# Fitting a minibinder to an Actinomycetes nucleotidyltransferase

A site built from loops and strands poses a mixed chemical problem. Its nonpolar groups benefit from being covered, while its charged side chains and exposed backbone need partners to replace the water they lose. The target here, a nucleotidyltransferase from Actinomycetes, presented such a surface to a 65-residue minibinder.

Target sequence: MRAIWNDVVVAESEATVVVEGNHYFPPEAVRWDLLESSSTRTTCPWKGEAHYWSLAGAGPDGVDSVWAYPEPKDAAAEISGHAAFGSGFRVMA

Starting binder: GLLADRAAAARSDPEYVLYRERLRAVLRDFPDRSDREIGRLFVERNPEFGQPVDPPFVRYVRRRQ

The two are predicted to dock like this:
């Protein structure tokens, strides 16, 4: 599985977890050097607090386009620190 | 699997049920807003929850209406 923005592969793994239709990539499979941390926080009632990253240099569409749950609730423990990718990415095999 | 079982158990929690019903109300009032905008409108109308709803959960609820 790969997360692609334009022609750039930002994440690649065969060990993604699918939750609510999103692929969650292991943190070691993610190009964090292409991402900028964000202060944006949201809550899922069963996954916990989401943290966000923006794709550097991608303009407004790249803002908060990547998220993860660093300290998820127990129900989502399997995806702790795993990153998912927003609609501006192509997520494909 | 364990994740699916844990998710199902979380969905029976009375706080989860209230949260989901409040989100459905926002979606009915603003059906054409993006998932991100709905997440912000949720906390505006329900300030006791403190943070915007994350867009992936908004999308999940939207698709199951």
């Amino acid at each position: 599985m790969r997360a692609i923005w334009n022609d750039v592969v930002v994440a690649e793994s065969e060990a993604t977890v699918v939750v609510e239709g999103n692929h969650y990539f292991p943190p070691e499979a993610v190009r964090w050097d292409l991402l900028e941390s964000s202060s944006t926080r949201t809550t899922c009632p069963w996954k916990g607090e989401a943290h966000y990253w923006s794709l550097a240099g991608a303009g407004p569409d790249g803002v908060d386009s990547v998220w993860a749950y660093p300290e998820p609730k127990d129900a989502a423990a399997e995806i702790s620190g795993h990153a998912a990718f927003g609609s501006g990415f192509r997520v494909m095999a | 699997g364990l994740l699916a079982d844990r998710a199902a158990a979380a969905r029976s929690d009375p706080e989860y049920v209230l949260y989901r019903e409040r989100l459905r109300a926002v979606l009915r009032d603003f059906p054409d807003r993006s998932d991100r905008e709905i997440g912000r409108l949720f906390v505006e109308r329900n300030p006791e929850f403190g943070q915007p709803v994350d867009p992936p959960f908004v999308r999940y609820v939207r698709r199951r209406q």

All structures and changes in binding were predicted, and none was measured. Each step applied one or two swaps to the parent, meaning the best binder so far.

## 1. Val53 to Pro

For Val53 to Pro, predicted binding to the target was lower. This binder loop valine had only grazed target Thr42 and Thr43, and the variant could not be placed reliably. Proline restricts the backbone, so it may have distorted the loop. Valine stayed.

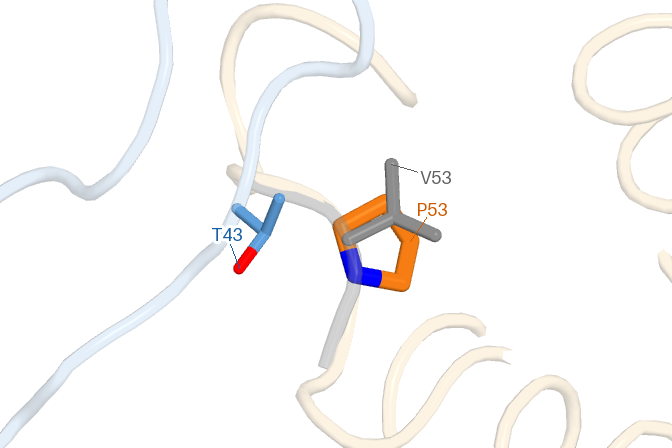
Val53 to Pro, with the old side chain in gray, the new one in orange and target Thr43 in blue. The close-ups each come from a single predicted structure, whose polar contacts are dashed; the text goes by what most predictions agree on, which may be fewer bonds.

## 2. Phe57 to Tyr

The Phe57 to Tyr variant's modelled grip was about as tight as before. In the binder's fourth helix, phenylalanine had rested against target Cys44, Pro45 and Trp46. Tyrosine kept Cys44 and Pro45 but lost Trp46, and binder Tyr19 lost its hydrogen bond to the target's Thr43 backbone. The retained aromatic ring apparently sufficed, but the swap was not adopted.

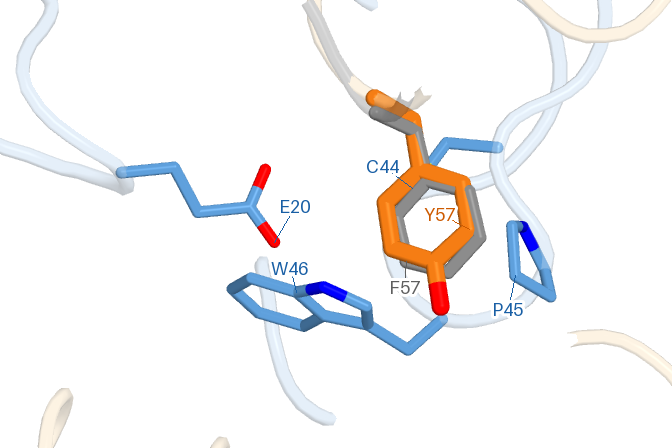
Phe57 to Tyr beside target Glu20, Cys44, Pro45 and Trp46.

## 3. Tyr19 to Lys and Arg36 to Gln

The model suggested that Tyr19 to Lys with Arg36 to Gln left affinity lower. In the binder's second helix, Tyr19 had covered target Pro45 and bonded to the Thr43 backbone. Arg36, in its third helix, had brushed target Val63 and Asp64. Losing the ring may have mattered, but the variant's placement was uncertain and neither swap was isolated. Both were dropped.

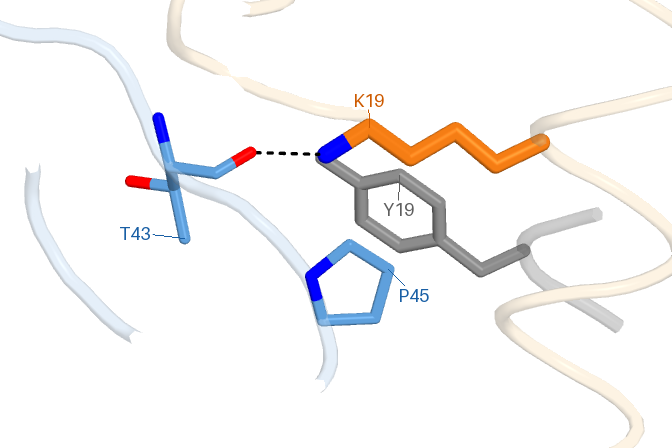
Tyr19 to Lys near target Thr43 and Pro45.

## 4. Gln51 to Tyr

Set against the parent, the Gln51 to Tyr variant's predicted affinity came out behind. From the binder's loop, glutamine had hydrogen-bonded to target Thr43 and Glu49. A bulky ring probably could not reproduce the flexible amide's bonds, though no dependable structure showed this. Glutamine remained.

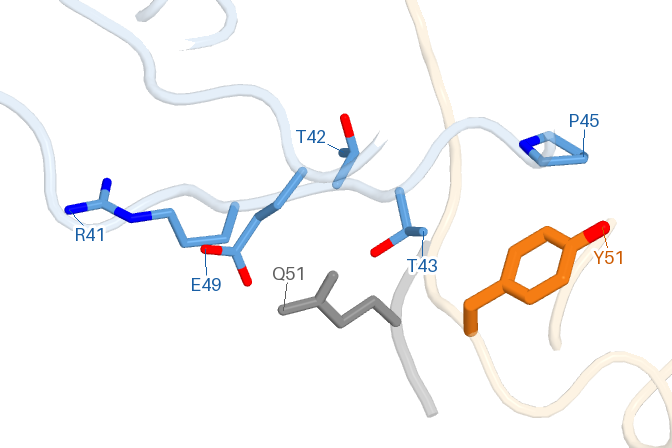
Gln51 to Tyr with target Arg41, Thr42, Thr43, Pro45 and Glu49.

## 5. Arg6 to Ile

For Arg6 to Ile, computed binding was roughly steady. Arginine, in the binder's first helix, had lain against target Ala75. Its charge therefore seemed dispensable, although how the variant sat on the target was unclear. The parent stood.

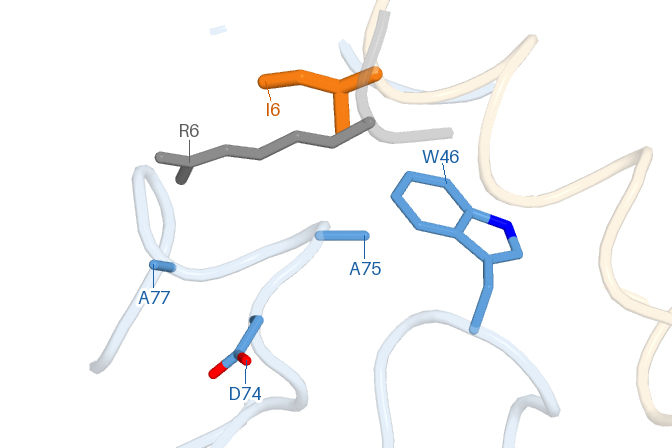
Arg6 to Ile near target Trp46, Asp74, Ala75 and Ala77.

## 6. Arg36 to Leu

The Arg36 to Leu variant's predicted grip was looser, and its bound arrangement was uncertain. Although binder Arg36 had scarcely reached target Val63 and Asp64, its positive charge may have attracted the aspartate, which leucine could not do. Arginine stayed.

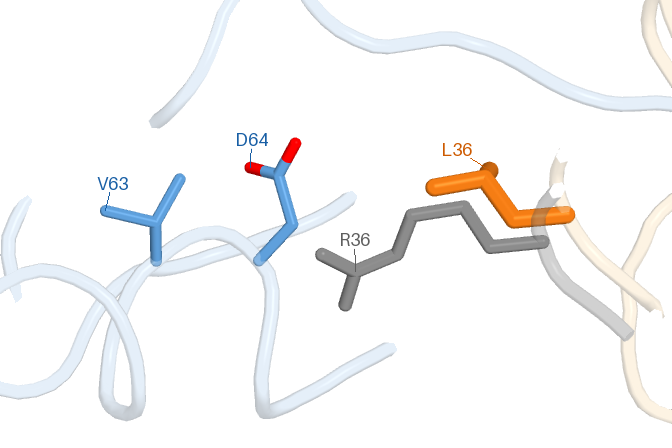
Arg36 to Leu beside target Val63 and Asp64.

## 7. Tyr19 to His

The model suggested that Tyr19 to His left affinity far higher. The smaller ring still lay on target Pro45 but lacked tyrosine's hydrogen bond to the target's Thr43 backbone. These contacts did not explain so large a gain. The variant became the parent.

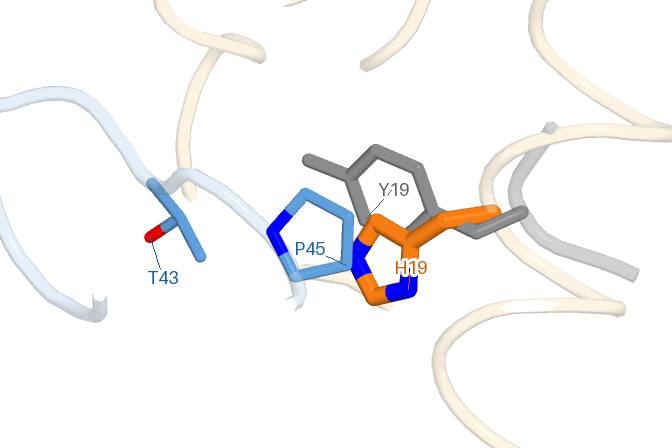
Tyr19 to His with target Thr43 and Pro45.

## 8. Arg6 to Ala and Glu15 to Pro

With Arg6 to Ala and Glu15 to Pro, expected affinity came out far behind the parent's. Binder Arg6 had touched target Ala75, and binder Glu15 had formed a salt bridge with target Lys73. Proline removed that acid and may have disrupted the second helix, but the shortened side chain at position 6 could also have contributed. No convincing complex emerged, and both swaps were discarded.

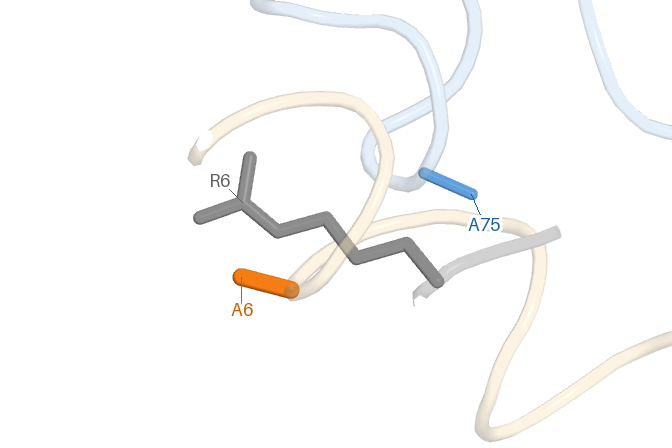
Arg6 to Ala near target Ala75, with the variant laid onto the parent's pose.

## 9. Phe57 to Met and Arg59 to His

For Phe57 to Met with Arg59 to His, predicted binding was far lower. In the binder's fourth helix, Phe57 had covered target Cys44, Pro45 and Trp46, whereas Arg59 had only skimmed target Asn22. Lost aromatic packing was a plausible cause, but the paired swaps and uncertain placement left this unproven. Neither was kept.

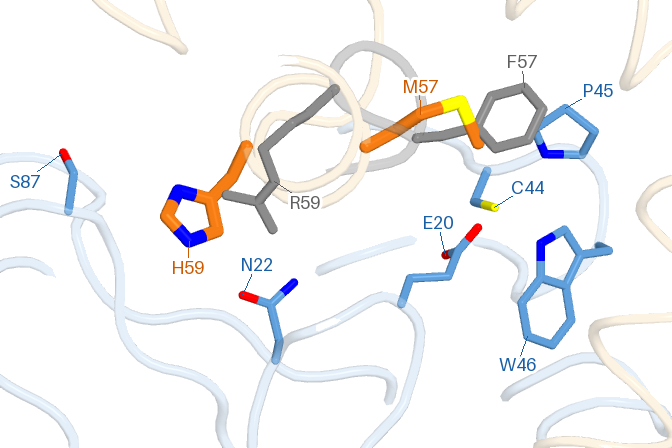
Phe57 to Met and Arg59 to His near target Glu20, Asn22, Cys44, Pro45 and Trp46.

## 10. Tyr60 to Arg

The Tyr60 to Arg variant's modelled grip was tighter. Tyrosine, in the binder's fourth helix, had simply leaned on target Glu20. Arginine formed a salt bridge with it, probably a better match for an acidic neighbour. Elsewhere, binder Arg36 gained a hydrogen bond to the target's Val63 backbone, while binder Asp54 lost its bond to the target's Cys44 backbone. Arg60 was carried forward.

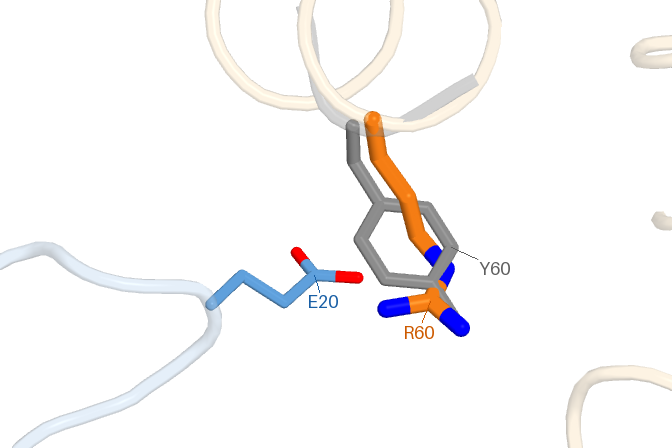
Tyr60 to Arg beside target Glu20.

## 11. His19 to Tyr

The model suggested that His19 to Tyr left affinity higher. The larger ring met target Thr43 as well as Pro45. Binder Asp54 gained a salt bridge with target Lys47, and binder Phe57 gained contact with target Trp46, while binder Arg36 lost its bond to target Val63.

This reversed step 7, yet both directions were favored. Arg60 had arrived in between, so the preference may have depended on context, or reflected uncertainty in the predictions. Tyr19 joined Arg60 in the parent.

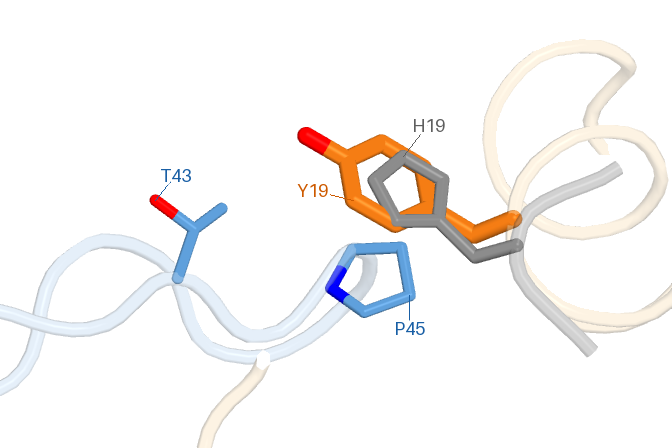
His19 to Tyr with target Thr43 and Pro45.

## 12. Pro52 to Leu

The Pro52 to Leu variant's computed affinity came out far behind the parent's. The backbone of this binder loop proline had hydrogen-bonded to that of target Thr43. Its rigid ring may have held the loop ready to pair. The variant had no trustworthy placement and was set aside.

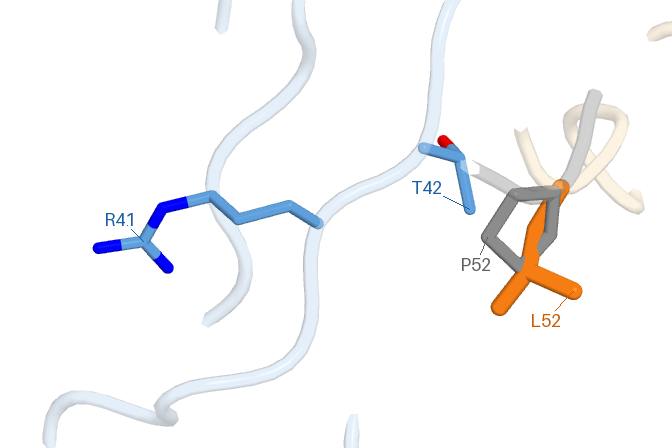
Pro52 to Leu near target Arg41 and Thr42.

## 13. Pro52 to Lys

For Pro52 to Lys, predicted binding was far lower, and the complex was again unresolved. Nonpolar and charged replacements had now fared alike, suggesting that proline's backbone shape was what supported the pairing with target Thr43. Proline stayed.

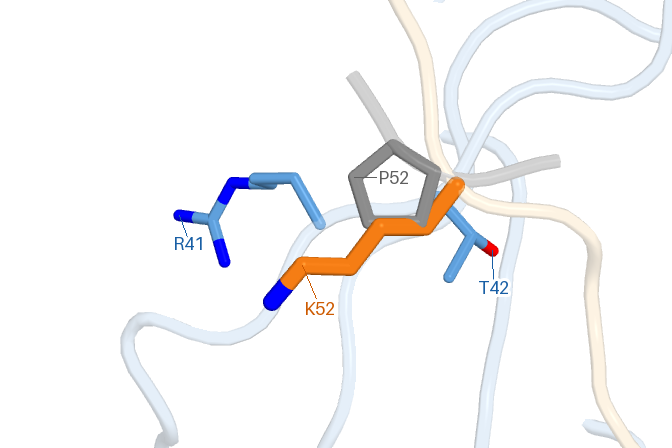
Pro52 to Lys near target Arg41 and Thr42.

## 14. Arg36 to His

The Arg36 to His variant's expected grip was looser. Arginine had lightly touched target Val63 and Asp64, whereas histidine made no lasting contact. Histidine is shorter and mostly neutral, so this result, like those involving leucine and glutamine, fitted a preference for a long, positive side chain. The parent was unchanged.

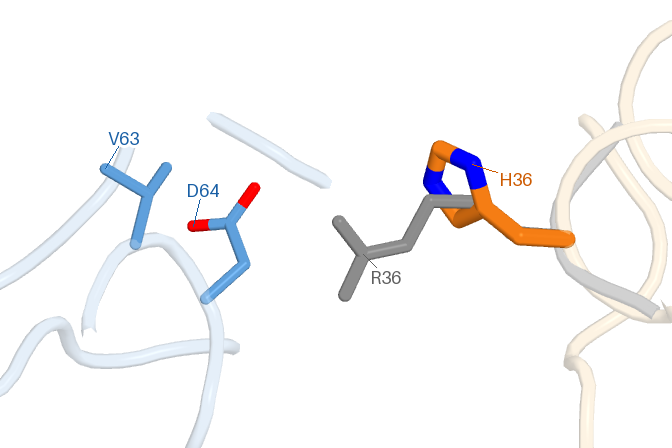
Arg36 to His beside target Val63 and Asp64.

## 15. Asp54 to Thr

The model suggested that Asp54 to Thr left affinity far lower. This binder loop aspartate had paired backbones with target Thr43, nestled against target Cys44 and Tyr69, hydrogen-bonded to that tyrosine and formed a salt bridge with target Lys47. Neutral, branched threonine probably could not sustain this network, though its own position was uncertain. Aspartate remained.

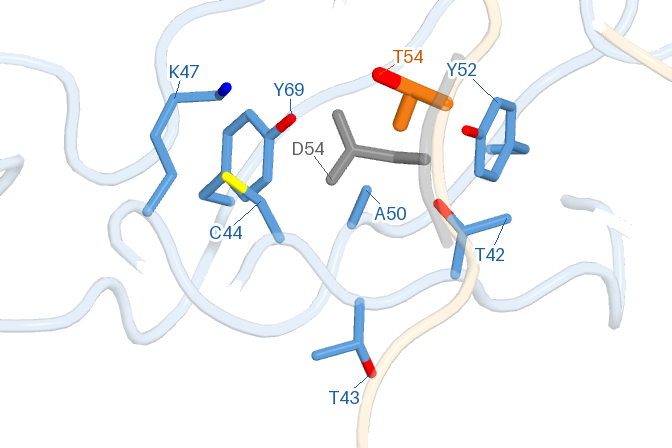
Asp54 to Thr, laid onto the parent's pose, among target residues including Thr43, Cys44, Lys47 and Tyr69.

## 16. Ala7 to Leu and Arg11 to Glu

With Ala7 to Leu and Arg11 to Glu, predicted affinity came out ahead of the parent's. Both lay in the binder's first helix. Leucine, like alanine, rested on target Trp46, while neither residue at position 11 held a lasting contact. Leucine may have covered the ring more fully, and the charge reversal may have acted at a distance, but their effects were not separated. Both were kept.

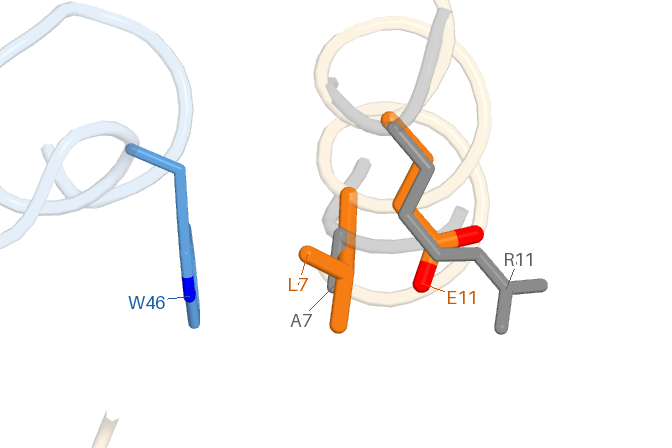
Ala7 to Leu and Arg11 to Glu with target Trp46.

## What this target wanted

The best design carried Leu7, Glu11 and Arg60. Its predicted binding was far better than the starting binder's, and its interface was modelled with confidence.

Final binder: GLLADRLAAAESDPEYVLYRERLRAVLRDFPDRSDREIGRLFVERNPEFGQPVDPPFVRRVRRRQ

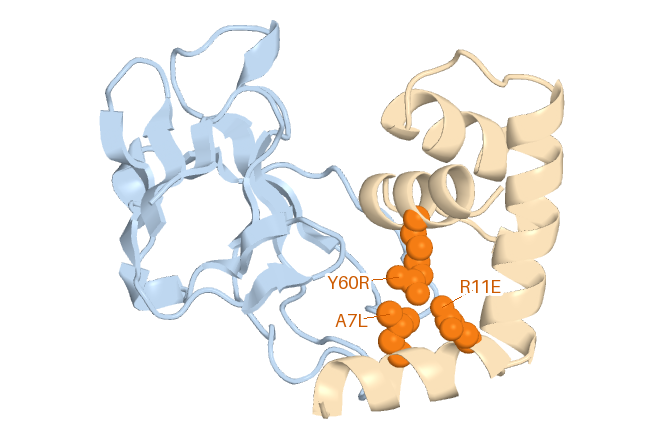
The final complex, with the target in pale blue, the binder in pale orange and side chains changed from the start as orange spheres.

The predictions favored nonpolar cover for target Pro45 and Trp46, supplied by binder Leu3, Leu7, Tyr16, Tyr19 and Phe57. Aromatic rings suited binder positions 19 and 57, although the choice between histidine and tyrosine at 19 remained ambiguous.

They also favored a precisely shaped loop along target Thr43, with an amide at binder position 51, proline at 52 and aspartate at 54. Around this centre, complementary charges were preferred: binder Arg60 faced target Glu20, binder Glu15 met target Lys73, and binder Arg36 reached the backbone of acidic target Asp64.

The changes to avoid, as modelled, were disturbing binder residues 51 to 54 and trading Arg36 for shorter, neutral side chains. Paired swaps also cautioned, less directly, against removing the rings at 19 or 57 and against placing proline at 15.